The target is a phasin domain-containing protein from Alphaproteobacteria. Its binding site is a long, mostly hydrophobic surface formed by helices, together with a loop near the N-terminus. The binder is a 69-residue miniprotein with two helices.

Target sequence: MSQTPSFEIPPQIRELAERNVEQARNAYAQFMDAMTKAAGMWTSAVPQTEMTSGFKSVQERAVRFAKQNAEAGFEMASEIAAAKDLKDILAIQARYAQTQMQTYALQAQELARLMAEATQSMTPKG

Starting binder: FKEFVLGLFKGPQALTKALHEPLLKALQEHAGDEHADLVERFKENAEFIVKLQQEFIDEVERIIDEHMN

Co-folded model of the target and the binder:
């Protein structure tokens, strides 16, 4: 028999991973509640102008992107918790990294576009 | 504004750390020398993901700075 050692994940570690996902979901919910409160305070303190409207659009898109990134992270964590072998976990991490690199590139492009739009109202060209 | 937007993306980075750190510790304690290479690769993959997230945060900061000044 070949000696290709696999590292089977013990049940105690899988249970840890499952609890860790639940704790992370709770922490993220609390984080987003705090960020929503901060966004409300920022919006209330800033006058409604054309520049403010553009930055609000950037803010709203950034919230959406951050939620997408968190959801991708929770999906990775759930797959890791269900994995039976550490080599499978390594593959899950690698796939997440590849997907998120593509996602980050698209998110950066869109944020740059929205920032350009938010600041173009400051020039007499438009 | 800038700190709020950057803070939004620090959340998913913190989640990645929180999701990986307890599992890494448990794997290190369980693995022994026989599987230490695989556990080190798990650690390296987690560190790479956090680095990607930091690079994205830095890029968003550059985008904001370029357009605001």
């Amino acid at each position: 028999m070949s000696q290709t050692p696999s590292f089977e994940i013990p049940p105690q570690i899988r249970e840890l991973a499952e609890r860790n996902v639940e704790q992370a979901r709770n922490a993220y919910a609390q984080f987003m509640d705090a960020m929503t409160k901060a966004a409300g305070m920022w919006t209330s303190a800033v006058p409604q102008t054309e520049m403010t409207s553009g930055f609000k659009s950037v803010q709203e898109r950034a919230v959406r992107f951050a939620k997408q990134n968190a959801e991708a992270g929770f999906e990775m964590a759930s797959e890791i918790a269900a994995a039976k072998d550490l080599k499978d976990i390594l593959a899950i991490q690698a796939r997440y990294a590849q997907t998120q690199m593509q996602t980050y590139a698209l998110q950066a492009q869109e944020l740059a576009r929205l920032m350009a739009e938010a600041t173009q109202s400051m020039t007499p060209k438009g | 504004f800038k700190e709020f937007v950057l803070g939004l993306f620090k959340g998913p980075q913190a989640l990645t750390k929180a999701l990986h750190e307890p599992l890494l510790k448990a794997l290190q304690e369980h693995a022994g020398d026989e599987h230490a290479d695989l556990v080190e690769r798990f650690k390296e993959n987690a560190e790479f993901i956090v680095k990607l997230q930091q690079e994205f945060i830095d890029e968003v900061e550059r985008i904001i700075d370029e357009h605001m000044n």

Every structure and outcome here comes from computation, and none from measurement. Each step applies one or more replacements to the best design so far, the incumbent, and compares the result with it.

The first step is His30Asn, and there is reason to expect that it makes binding neither stronger nor weaker. At the end of the binder's first helix, His30 rests against target Phe7, Pro10 and Ile13. The smaller asparagine reaches only Ile13, which suggests the other contacts contribute little. The starting design remains the incumbent.

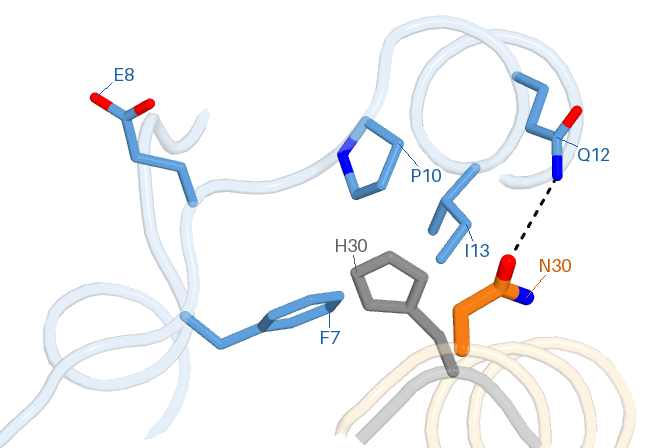
His30Asn near target Phe7, Pro10 and Ile13, with the old side chain in gray, the new one in orange and target residues in blue. The close-ups each come from a single predicted structure, whose polar contacts are dashed; the text counts only contacts that most of the models share.

Glu34Ala appears to have little effect on predicted binding. Glu34, in the loop between the binder's helices, only grazes target Pro5, and alanine makes no lasting contact. There seems to be little to lose here, and the replacement is not kept.

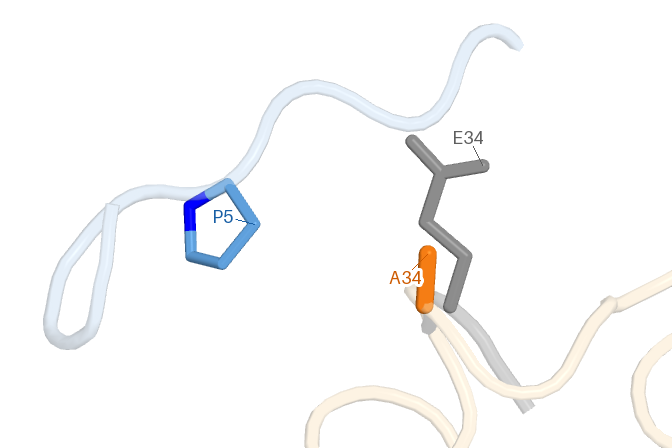
Glu34Ala beside target Pro5.

With Ala18Ser/His35Ser, the complex is predicted to form about as readily. Binder position 18 hydrogen-bonds to target Asn20 through backbone, and serine preserves that bond. In the binder's loop, Ser35 gives up the histidine's contact with target Pro5 but stays against Phe7. The incumbent is unchanged.

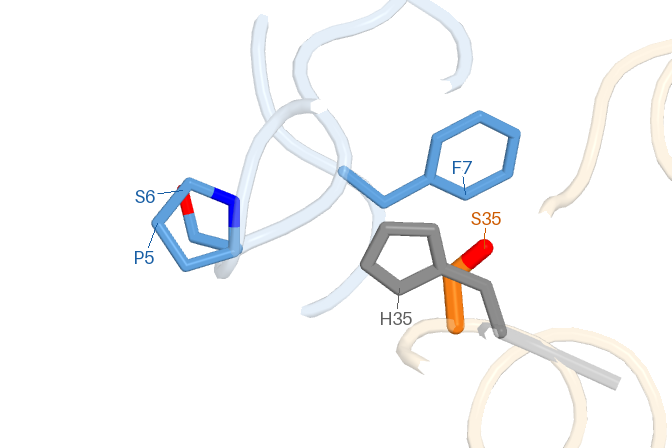
His35Ser with target Pro5, Ser6 and Phe7.

For Leu23His/Leu27Ala, the computed binding verdict is unfavorable. Both positions lie in the binder's first helix. Leu23 only brushes the target, whereas histidine settles against target Ala17 and Ile80. Leu27 covers target Phe7 and Ile13, and alanine reaches neither. Binder His30 and Val39 also lose Phe7. Lost hydrophobic cover is a plausible cause, but so is a polar histidine in oily surroundings. The pair is discarded.

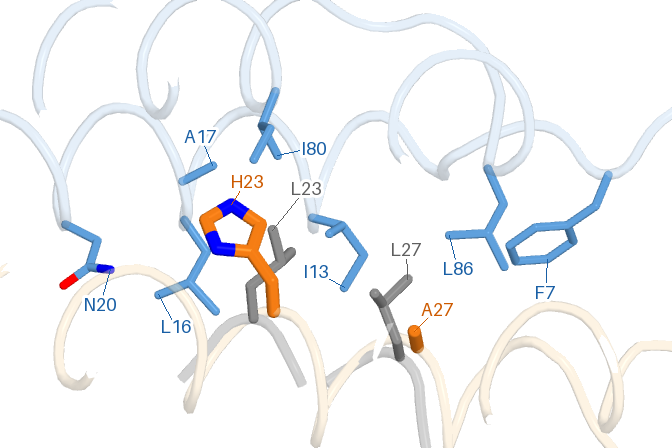
Leu23His/Leu27Ala among target Phe7, Ile13, Ala17 and Ile80.

Val60Leu can be expected to leave binding about where it is. On the binder's second helix, valine touches target Leu111, and the longer leucine adds Ala108. The site appears to have room for the extra carbon without rewarding it, so valine stays.

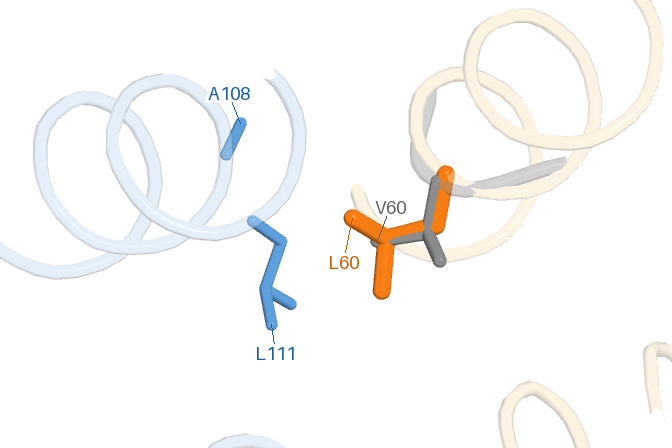
Val60Leu against target Ala108 and Leu111.

Leu27Phe/Leu38Lys appears to make little difference to modelled binding. The new aromatic ring keeps target Phe7 and Ile13 and extends to Ile9, Leu86 and Ile89. At the start of the binder's second helix, Lys38 retains the leucine's contact with target Leu86 but trades Lys87 for Leu90. The replacements may offset each other, or both may be neutral. Neither is carried forward.

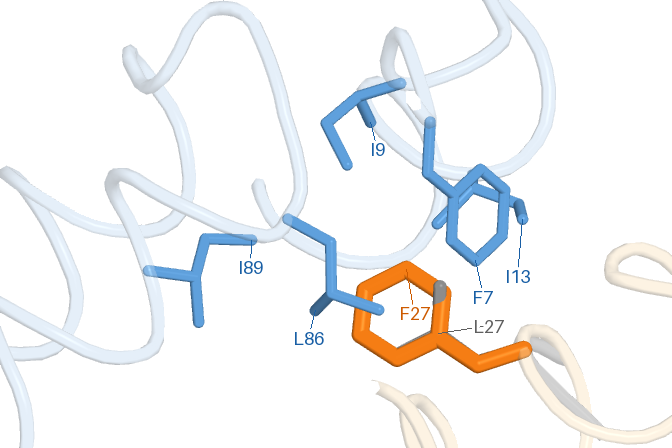
Leu27Phe with target Phe7, Ile9, Ile13, Leu86 and Ile89.

Upon Leu15Met/Phe56Arg, the complex is predicted to form less readily. In the binder's first helix, Met15 keeps target Ala70 and Phe74 but loses the leucine's contacts with Ala24 and Tyr28. In the second, Phe56 lies across target Tyr104, Gln107 and Ala108. Arginine keeps only Tyr104 of these, while gaining a hydrogen bond to Asn69. That bond probably cannot repay the lost nonpolar contact, although the cost cannot be assigned to either replacement alone. The incumbent stands.

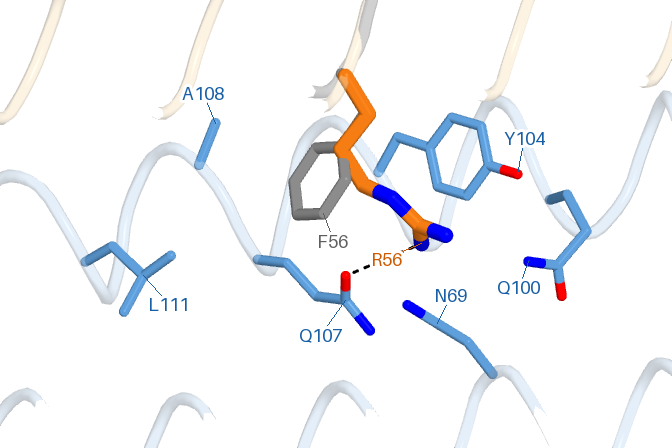
Phe56Arg near target Asn69, Tyr104, Gln107 and Ala108.

Looking at Gly7Pro/Leu19Gln, the predicted verdict is neutral. Proline, like the glycine before it, only skims target Phe31 and Met35. Further along the binder's first helix, Leu19 touches target Asn20, Val21, Ala24 and Ala77 and has a backbone hydrogen bond to Asn20. Glutamine retains just the Ala77 contact. The contacts do not explain why this costs so little. The pair is set aside.

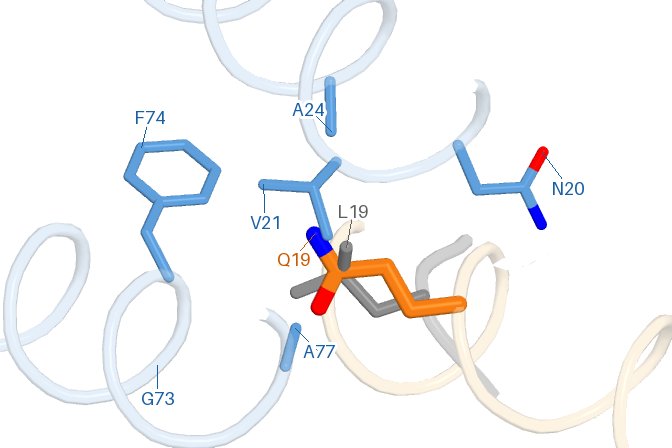
Leu19Gln with target Asn20, Val21, Ala24 and Ala77.

There is reason to expect that Ala31Val neither strengthens nor weakens binding. Alanine, at the end of the binder's first helix, touches target Phe7, but the branched valine makes no steady contact. Binder Leu27 and His30 also leave Phe7 while Leu38 picks it up, perhaps compensating. Alanine is retained.

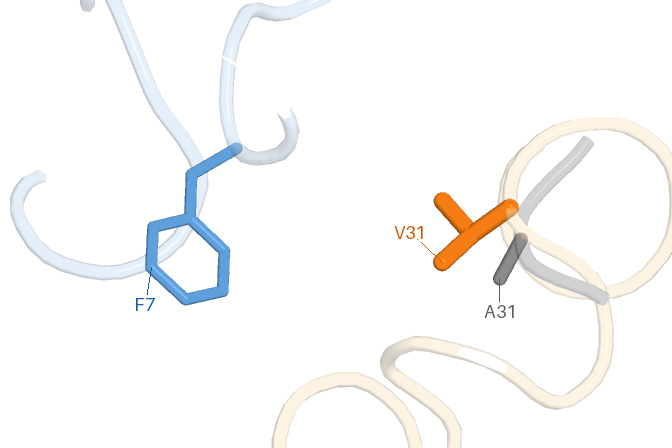
Ala31Val beside target Phe7.

His20Arg/Met68Leu appears to impair binding in the model. His20, in the binder's first helix, sits against target Met76 and hydrogen-bonds to Gln93, while the long, charged arginine finds no stable partner. At the binder's C-terminus, leucine keeps methionine's contacts with target Phe55 and Met115. The histidine is therefore the likelier loss, though it is not tested alone. Both replacements are dropped.

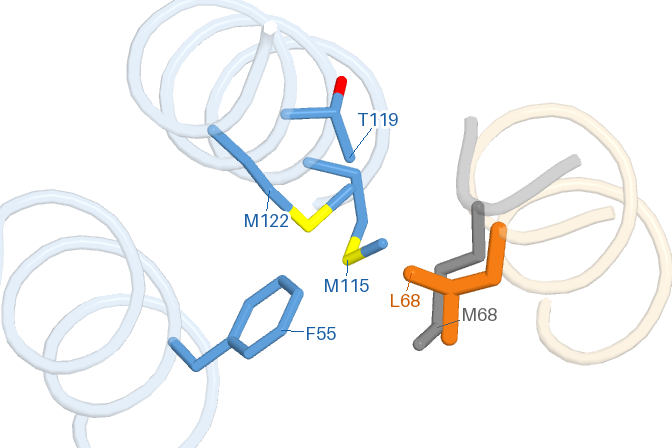
Met68Leu near target Phe55 and Met115.

With Leu38Glu, the complex is predicted to form more readily. Leucine leans on target Leu86 and Lys87. Glutamate keeps Leu86 and engages the target's N-terminal loop, hydrogen-bonding to Ser6 and to the backbone of Phe7. Loops often leave backbone groups free to pair, and leucine's side chain has nothing to offer them. The new bonds seem to outweigh the contacts that binder Leu27 and His30 lose nearby. This design becomes the incumbent.

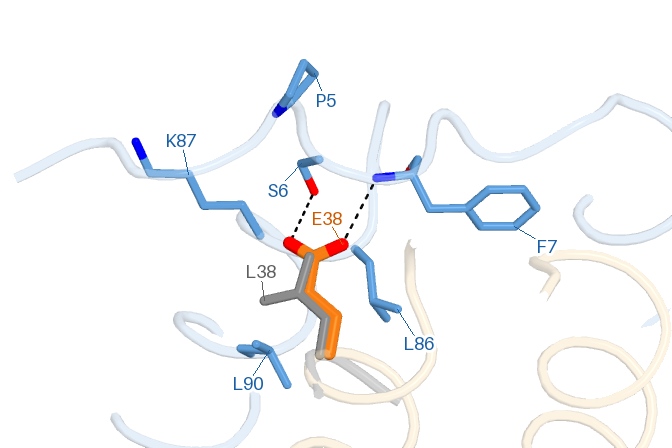
Leu38Glu with target Ser6, Phe7, Leu86 and Lys87.

For Pro12Asn, the computed verdict on binding is favorable. Proline, within the binder's first helix, touches target Ala66, Asn69 and Ala70. Asparagine loses Ala70 but hydrogen-bonds to Asn69 and to the backbone of Ala66. Binder Val5 and Leu8 also gain contacts, with target Ala62 and Ala66 respectively. The new bonds probably help, and removing a proline may let the helix sit more closely. Asn12 joins Glu38 in the incumbent.

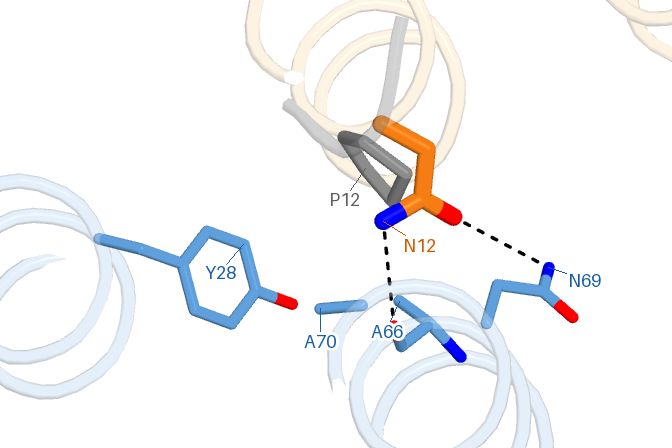
Pro12Asn against target Ala66, Asn69 and Ala70.

Phe42Ala can be expected to make binding weaker. From the binder's second helix, the ring nestles among target Leu86, Ile89 and Gln93. Alanine preserves only the backbone hydrogen bond to Gln93, and binder Glu38 loses its bond to target Ser6. This replacement is made alone, so it is good evidence that the ring matters, probably by filling a hydrophobic hollow and supporting nearby contacts. Phenylalanine stays.

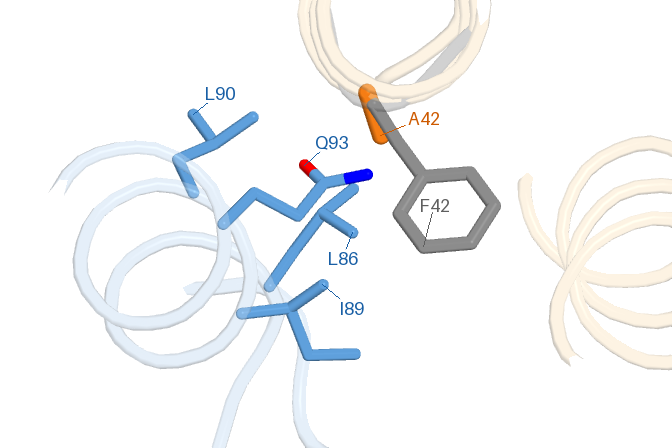
Phe42Ala among target Leu86, Ile89 and Gln93.

Phe1Met/His30Asn appears to improve predicted binding. At the binder's N-terminus, methionine meets target Phe55, Val58, Gln59 and Met115, just as phenylalanine does, and binder Val5 gains Gln59. Position 30 touches target Ile13 both before and after. His30Asn was neutral on the starting design, which points toward the flexible methionine fitting better, but the background has changed since then, so the credit is uncertain. Both replacements enter the incumbent.

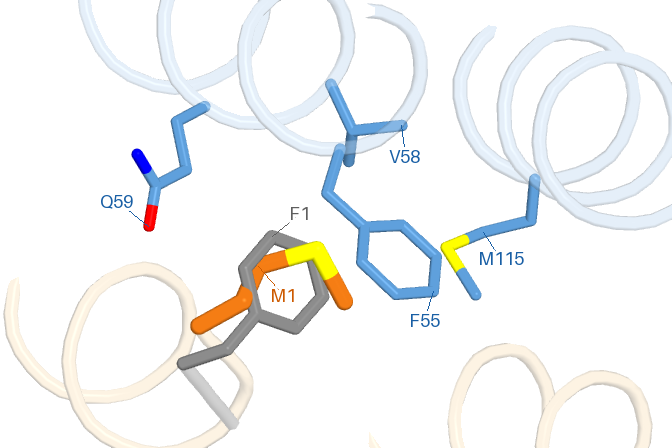
Phe1Met with target Phe55, Val58, Gln59 and Met115.

Upon Leu19Val/Glu38Gln, the modelled complex forms about as readily. Val19 keeps the backbone bond to target Asn20 and the contact with Ala77, but loses Ala24 and Phe74. Gln38 gives up target Ser6, yet hydrogen-bonds to the backbone of Pro5 and Phe7. This suggests that bonding to the loop matters more at position 38 than a negative charge does. The incumbent keeps Leu19 and Glu38.

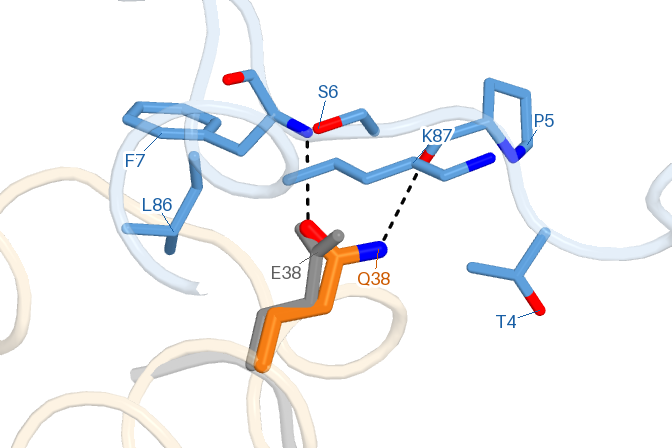
Glu38Gln with target Pro5, Ser6, Phe7 and Leu86.

Looking at Met1Phe/Gln53Asn, the predicted verdict is unfavorable. With phenylalanine restored, binder positions 1 and 5 both lose target Gln59. On the binder's second helix, Gln53 hydrogen-bonds to target Tyr104, while the shorter asparagine touches it without bonding. The result fits a preference for methionine at position 1, but the lost bond could also explain it. Neither replacement is kept.

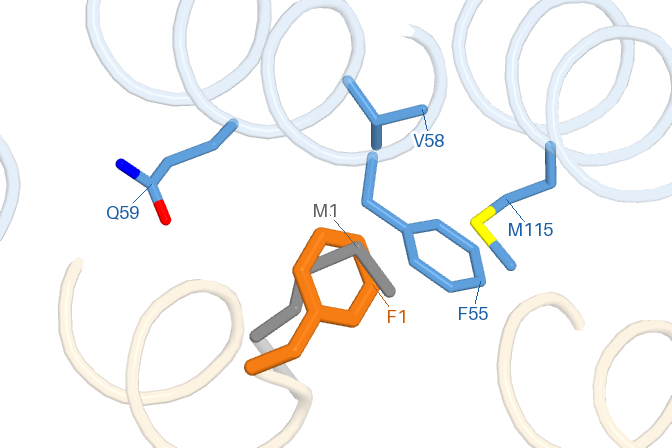
Met1Phe near target Phe55, Val58, Gln59 and Met115.

There is reason to expect that Ala26Ile leaves binding much the same. Alanine, in the binder's first helix, touches target Ile13, and isoleucine adds Leu16. As at position 60, a larger hydrophobic side chain reaches further without an evident benefit, and the incumbent is unchanged.

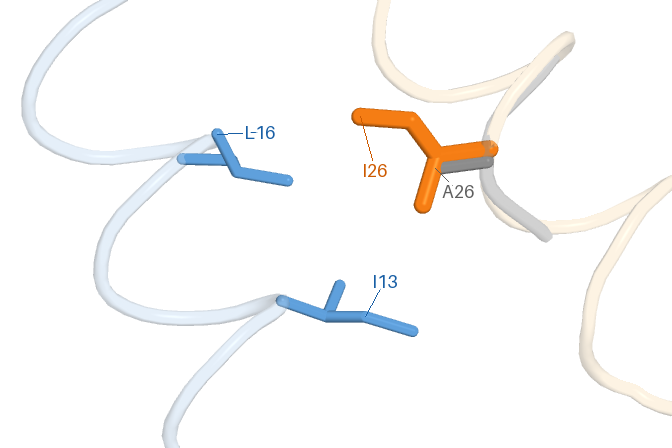
Ala26Ile against target Ile13 and Leu16.

The best design overall carries Phe1Met/Pro12Asn/His30Asn/Leu38Glu. It is predicted to bind far better than the starting design, and its modelled interface is a confident one.

Final binder: MKEFVLGLFKGNQALTKALHEPLLKALQENAGDEHADEVERFKENAEFIVKLQQEFIDEVERIIDEHMN

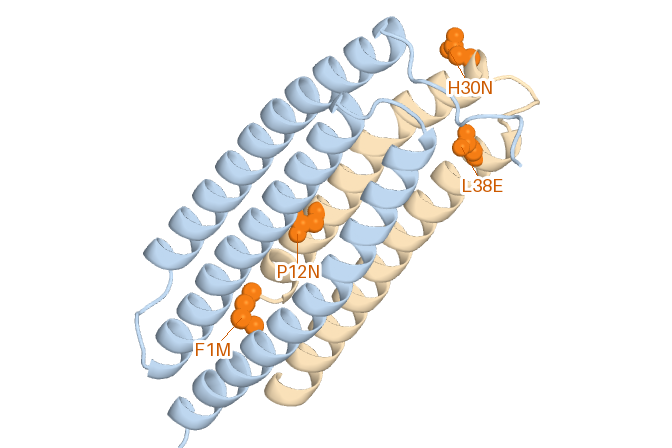
The whole final complex, with the target in pale blue, the binder in pale orange and the side chains that differ from the start as orange spheres.

Against this target, the predictions favor a long hydrophobic face with a few well-placed polar side chains. The clearest hydrophobic requirement is a large residue at binder position 42, where phenylalanine meets target Leu86 and Ile89. Binder Leu15, Leu27 and Phe56 also look worth keeping nonpolar and bulky, though that evidence comes from paired replacements, as does the apparent preference for methionine at position 1. Binder Phe4, Leu8, Phe9, Leu52 and Ile63 extend the modelled hydrophobic face but are untested.

The best-supported polar choices are asparagine at binder position 12, bonding to target Ala66 and Asn69, and glutamate or probably glutamine at position 38, bonding to the target's N-terminal loop. More tentatively, the predictions favor keeping binder His20 paired with target Gln93, and binder Gln53 with target Tyr104. They argue against alanine at position 42 and, less firmly, against alanine at 27, arginine at 20 or 56, and a shorter side chain at 53. Extra bulk at positions 26, 31 and 60 brings no predicted gain.